The target is ficolin-1-like, from the melanogaster group.

Target sequence (possibly one domain of the protein): SSSCLDYDYEKGLRRIKVPGAESFEVLCHSEIAGHGWTIVLRNLGNANFNRNWTEYKYGFGVWGSSFFRGLEVLHLMTRSQPHEVYVVANLKDETTLSNHFDEIVVGGEPEDYRLKSIGKPKSKELLFMKSQVNAKFTTYDRNNAGTKTNYAVMNNAGWWYSKKNQLSFTNSPNDVEEILMLIRPKT

Starting minibinder: DIDYPEDLGAFDLEDPDDRRRLRRFHRALKRELRRGGLRDERRIRKYYNFIRSFVPAEIRDEFDR

Every structure and outcome described here is computed, and none comes from a binding measurement.

## Variant 1

The binder's loop residue Asp7 changes to Glu, and Ser53 in helix 2 to Ile. Neither has reliable contacts, since the starting design cannot be placed confidently on the target.

The variant is predicted to bind far better and becomes the incumbent. Glu7 lies against target Leu126, Phe128, Lys130 and Ser131, hydrogen bonding to the backbone of Met129 and Ser131, and to the Ser131 and Asn165 side chains. Ile53 meets target Leu91, Pro173, Asp175 and Val176. Longer reach at 7 and added hydrophobic surface at 53 could both contribute.

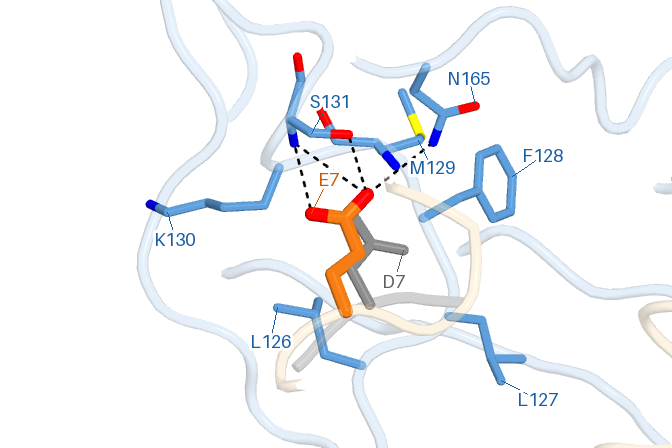
Binder Asp7 to Glu near target Met129, Ser131 and Asn165, with the old side chain gray, the new one orange and target residues blue. These views use one predicted model apiece and draw its polar contacts as dashes; the text goes by what most predictions agree on, which may be fewer bonds.

## Variant 2

Binder Glu6 changes to Thr and Leu8 to Gly. Glu6 only grazes target Leu126, while Leu8 shares a backbone hydrogen bond with it and rests against target Leu127.

The predicted loss is large, and the binding mode becomes uncertain. Glycine may loosen the loop as well as removing a hydrophobic contact, though Thr6 could share the blame.

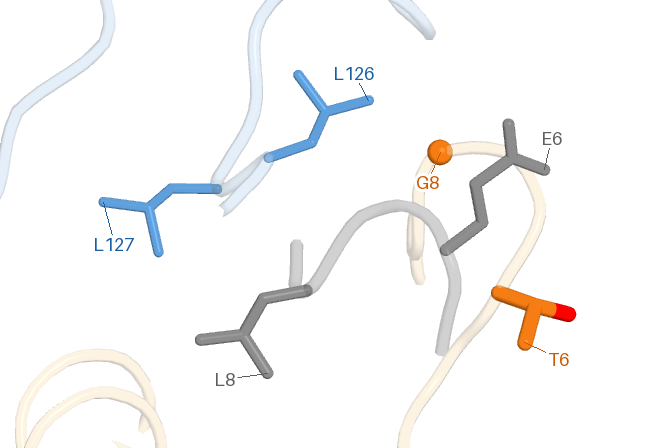
Binder Glu6 to Thr and Leu8 to Gly, overlaid on the incumbent's pose beside target Leu126 and Leu127.

## Variant 3

Binder Asp12 changes to Glu and Phe54 to Tyr. Asp12 touches target Lys163 and hydrogen bonds to Gln166; Phe54, in helix 2, sits against target Leu97 and Phe169.

The pair is predicted to destabilize the complex severely, leaving no dependable placement. A longer acid might misalign the hydrogen bond, or the tyrosine hydroxyl might suit its hydrophobic neighbors poorly.

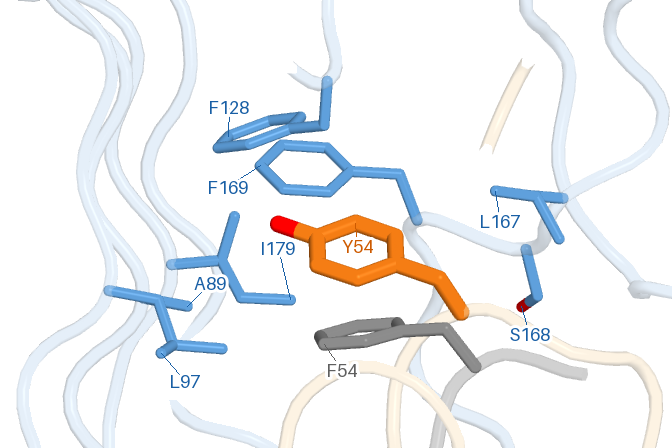
Binder Phe54 to Tyr near target Leu97, Phe128 and Phe169.

## Variant 4

Binder Leu13 changes to Thr and Phe50 to Leu. Leu13 contacts target Gln166 and hydrogen bonds to it through its backbone. Phe50, in helix 2, nestles among target Leu97, Leu127, Phe128 and Leu167.

This variant is far inferior by the score and cannot be docked with confidence. Both substitutions trim hydrophobic side chains, and the comparison does not separate them.

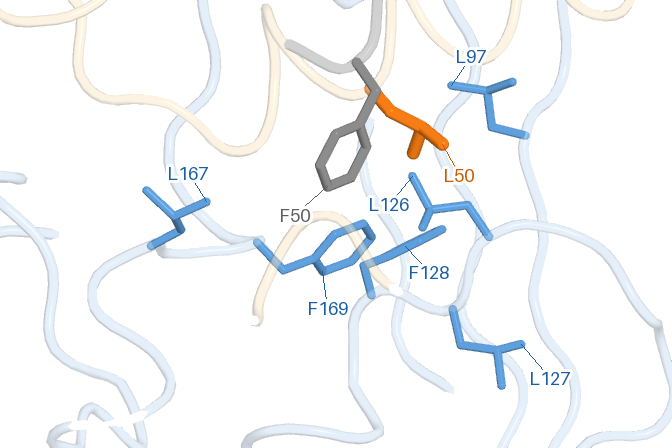
Binder Phe50 to Leu among target Leu97, Leu127, Phe128 and Leu167.

## Variant 5

Binder Phe50 changes to Leu alone, at the same hydrophobic patch.

A large loss is predicted, again without a reliable pose. This substitution could therefore account for the previous result by itself. Leucine is hydrophobic too, so the patch probably needs the ring's size or flat shape.

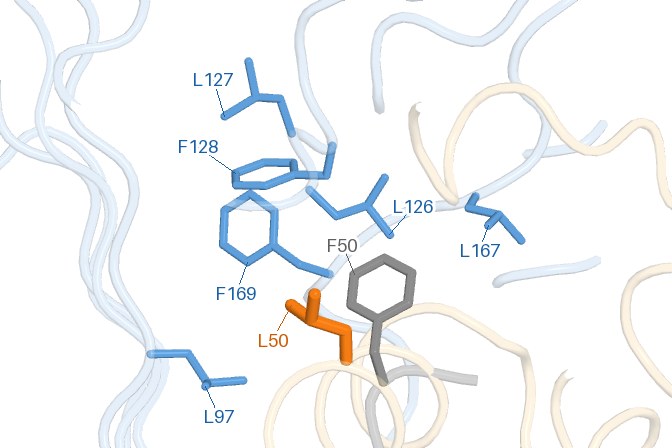
Binder Phe50 to Leu beside target Leu97, Phe128 and Leu167.

## Variant 6

Binder Glu7, with its hydrogen bonds to target Met129, Ser131 and Asn165, changes to Gln.

The variant is predicted to bind much worse, and its position is unresolved. Glutamine has similar reach but loses the charge and trades an acceptor oxygen for a donor group. The site likely favors a carboxylate, which can accept hydrogen bonds from backbone amides through both oxygens.

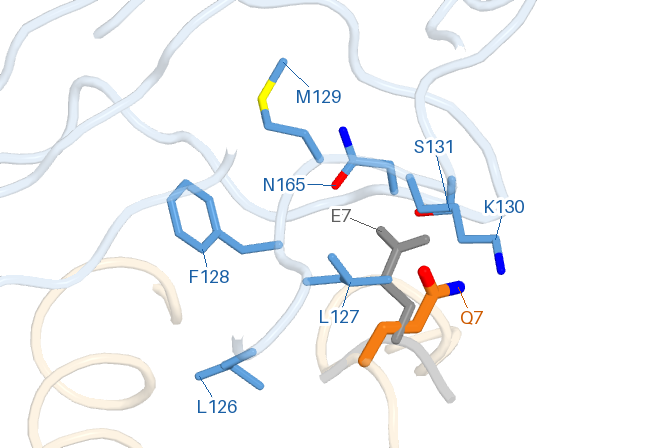
Binder Glu7 to Gln near target Met129, Lys130, Ser131 and Asn165.

## Variant 7

Binder Leu13 changes to Ala and Phe54 to Tyr. The leucine adjoins target Gln166, and the phenylalanine meets target Leu97 and Phe169.

The result is a large predicted loss with no trustworthy pose. Tyr54 has now appeared in two poor variants, but always with a partner, and shortening Leu13 could also be costly.

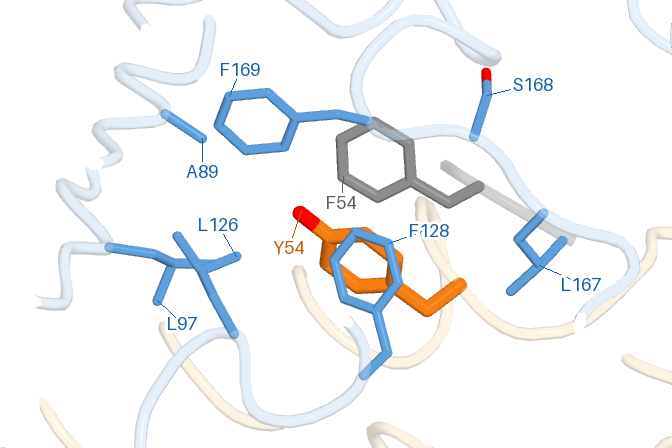
Binder Phe54 to Tyr beside target Leu97, Leu167 and Phe169.

## Variant 8

In the binder's loops, Ala10 changes to Gln and Val55 to Tyr. Ala10 brushes target Ser131, Lys164 and Asn165, while Val55 touches target Leu167.

The variant is inferior by the score. Gln10 rests against target Ser131, and Tyr55 keeps the Leu167 contact. Binder Glu7 loses its hydrogen bond to target Asn165, and binder Phe11 its backbone bond to target Lys164. New bonds join binder Leu8 to target Leu127 and binder Glu14 to target Tyr151. The added bulk may shift the loop unfavorably despite these gains.

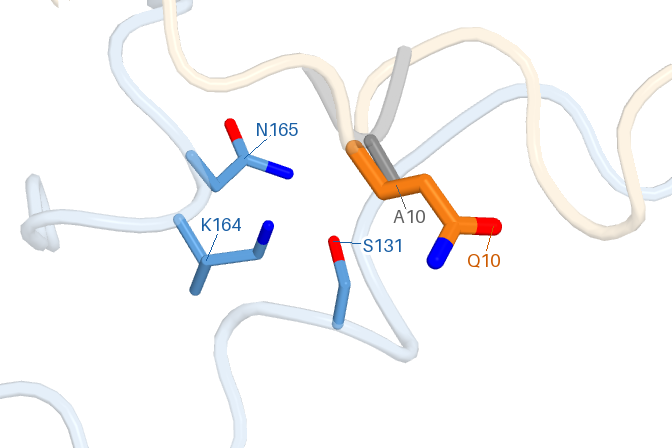
Binder Ala10 to Gln near target Ser131, Lys164 and Asn165.

## Variant 9

Binder Ala10, on the fringe of target Ser131, Lys164 and Asn165, changes to Val. Binder Tyr47, which lies in helix 2 against target Glu125 and Leu127, changes to Phe.

The substitutions are predicted to destabilize the complex greatly, and no clear binding mode emerges. Branched valine may crowd the loop, or the tyrosine hydroxyl may matter, although it made no evident hydrogen bond to the target.

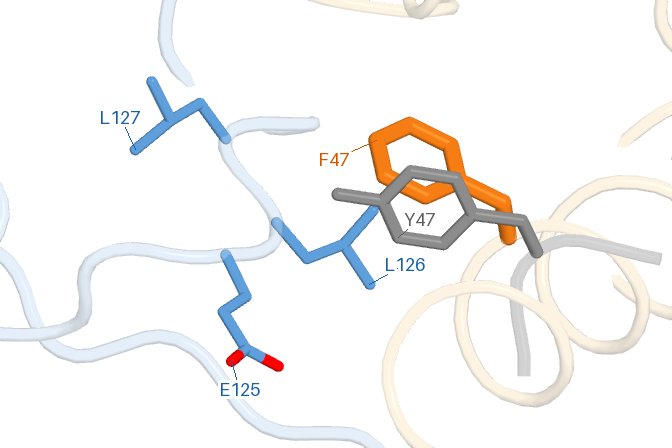
Binder Tyr47 to Phe beside target Glu125, Leu126 and Leu127.

## Variant 10

Binder Phe50 changes to Val and Phe54 to Met. Between them, the rings cover target Leu97, Leu127, Phe128, Leu167 and Phe169.

Predicted binding is far worse, and the placement is unreliable. Valine is smaller still than the leucine tried at 50, so underfilling that patch is a plausible cause. The effect of Met54 remains unknown.

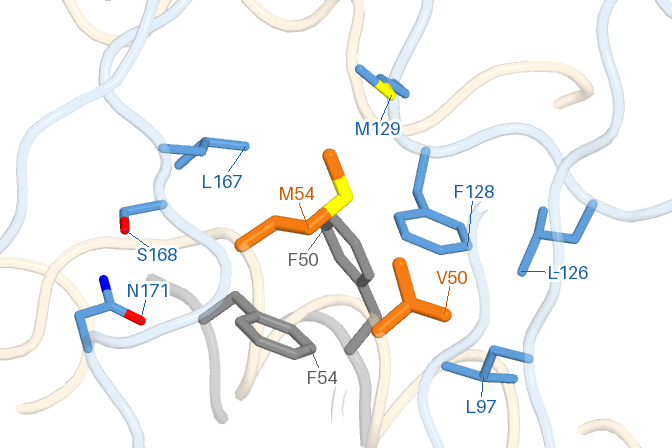
Binder Phe50 to Val and Phe54 to Met near target Leu97, Phe128 and Leu167.

## Variant 11

Binder Ala10 changes to Arg and Glu14 to Leu. Ala10 has only marginal contacts. Glu14 touches target Thr147, Lys148 and Tyr151, hydrogen bonding to the backbone of Lys148 and Thr149 and to the Thr149 side chain.

The variant scores as far inferior, with no convincing pose. A leucine side chain cannot make those bonds. Arginine may also be too bulky, since every enlargement of Ala10 has accompanied a loss, though never on its own.

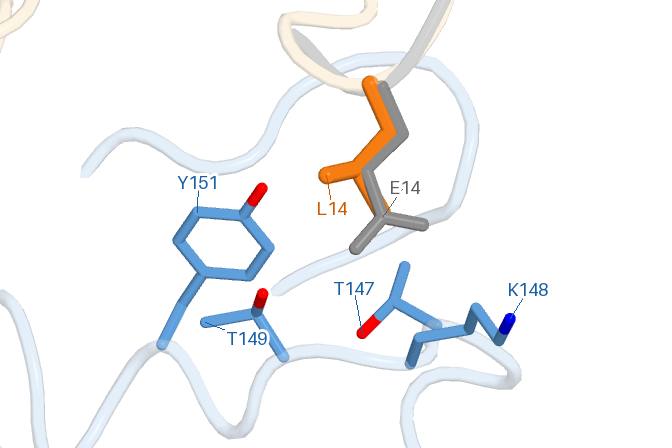
Binder Glu14 to Leu, overlaid on the incumbent's pose near target Thr147, Lys148, Thr149 and Tyr151.

## Variant 12

Binder Leu38, a loop residue with no persistent target contact, changes to Ser.

This is predicted to stabilize the complex, and the variant becomes the incumbent. Ser38 also stays clear of the target, and binder Asp12 loses its contact with target Lys163. The contacts do not explain the gain.

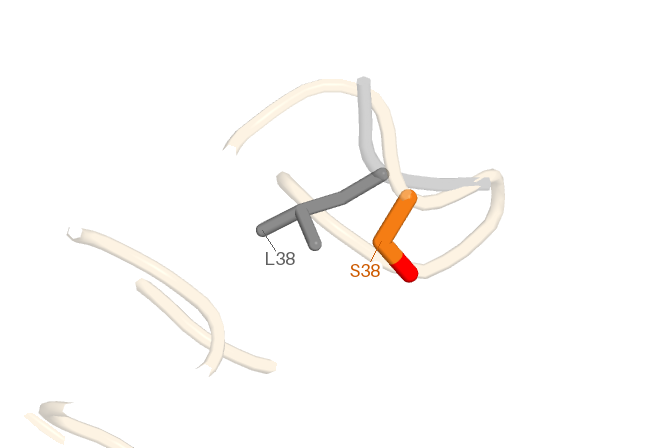
Binder Leu38 to Ser, with no target residue close enough to draw.

## Variant 13

Binder Phe50 changes to Leu at its hydrophobic patch, and Glu58 in helix 3, which skims target Met154, changes to Pro.

A large predicted loss follows, and the pose becomes uncertain. This agrees with the earlier cost of Leu50 alone, so it says little about the proline.

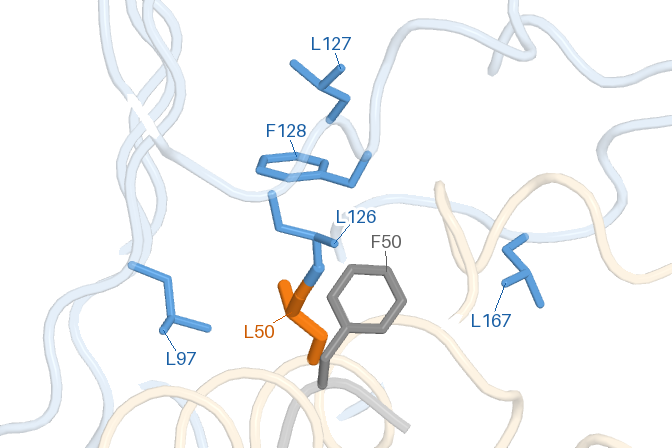
Binder Phe50 to Leu near target Leu97, Leu127, Phe128 and Leu167.

## Variant 14

Binder Asn49 in helix 2 changes to Arg, and Phe54 to Thr. Asn49 touches target Leu91 and hydrogen bonds to Asp93; Phe54 leans on target Leu97 and Phe169.

The variant is superior by the score and takes over as incumbent. Arg49 keeps the Leu91 contact and forms a salt bridge with target Asp93. Thr54 meets target Leu167, Ser168 and Phe169, and its backbone hydrogen bonds to Asn171. Binder Phe50 trades target Leu167 for Phe169, binder Leu13 picks up Leu167, and binder Arg52 loses a salt bridge with target Asp175. Charge pairing at 49 or a closer fit around the smaller residue at 54 may explain the gain; neither is tested alone.

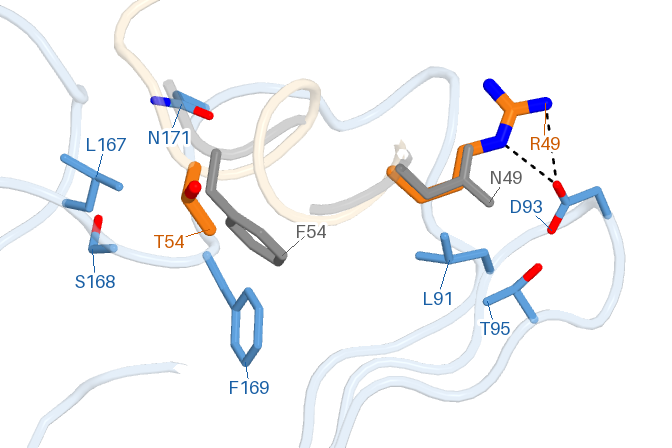
Binder Asn49 to Arg and Phe54 to Thr near target Leu91, Asp93, Phe169 and Asn171.

## Variant 15

Binder Thr54, next to target Leu167, Ser168 and Phe169 and bonded to Asn171, changes to Lys.

The variant is predicted to bind far worse. Lys54 keeps the first three neighbors and hydrogen bonds to the Ser168 backbone, but the Asn171 bond disappears. Binder Ile53 loses contact with target Ser172, and binder Glu14 with target Thr147 and Lys148. A long, charged side chain probably fits poorly here and unsettles the wider interface.

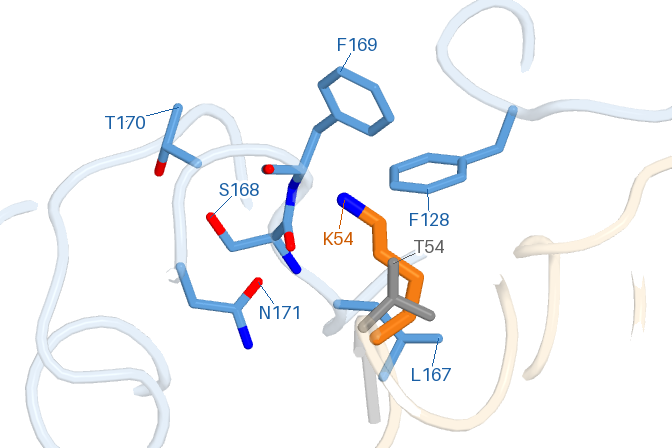
Binder Thr54 to Lys beside target Leu167, Ser168, Phe169 and Asn171.

## Variant 16

Binder Lys46 changes to Ala and Phe50 to Leu. Lys46, in helix 2, touches target Leu97 and forms a salt bridge with Glu125. Phe50 now contacts target Leu97, Leu127, Phe128 and Phe169.

The predicted loss is large. Ala46 touches target Leu126 and cannot form the salt bridge, while Leu50 meets target Leu97, Leu126 and Phe169 but misses Leu127 and Phe128. Binder Arg52 regains its salt bridge with target Asp175, but binder Thr54 loses its bond to target Asn171. Losing the ring and the charge at 46 may both hurt.

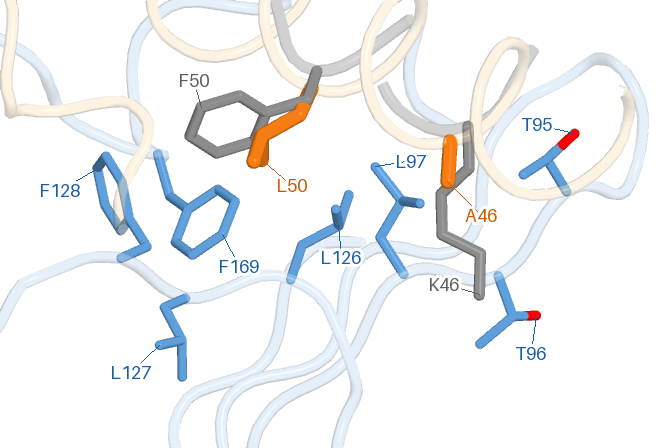
Binder Lys46 to Ala and Phe50 to Leu near target Leu97, Leu126, Leu127 and Phe128.

## The resulting design

The best design is variant 14, which carries Asp7 to Glu, Leu38 to Ser, Asn49 to Arg, Ser53 to Ile and Phe54 to Thr. It has a confidently modelled interface and is predicted to bind far better than the start.

Final sequence: DIDYPEELGAFDLEDPDDRRRLRRFHRALKRELRRGGSRDERRIRKYYRFIRITVPAEIRDEFDR

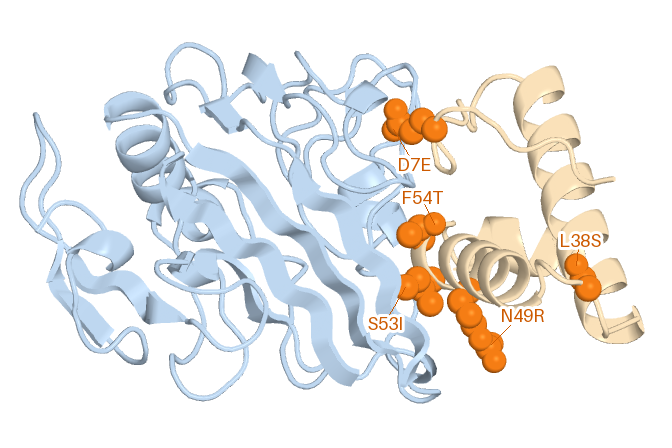
The final complex, with the target pale blue, the binder pale orange and side chains that differ from the start as orange spheres.

The predictions favor a binder that joins a hydrogen-bonding loop to a hydrophobic helix face. The clearest preferences are glutamate at binder position 7, against target Met129, Ser131 and Asn165, and phenylalanine at 50, against target Leu97, Leu127, Phe128 and Phe169.

Other preferences rest on contacts and paired substitutions. In the binder's loop, Leu8 and Gly9 pair with the target backbone at Leu126 and Leu127, Asp12 and Leu13 hold target Gln166, and Glu14 bonds to target Lys148 and Thr149. On helix 2, binder Tyr47 covers target Leu127, Ile53 supplies a hydrophobic surface for target Leu91 and Phe169, and compact Thr54 fits beside target Ser168. Positive charges at 46 and 49 complement target Glu125 and Asp93.

The predictions argue against removing the charge at 7, shrinking the ring at 50 and placing lysine at 54. More tentatively, they disfavor enlarging Ala10, glycine at 8 and a hydrophobic residue at 14.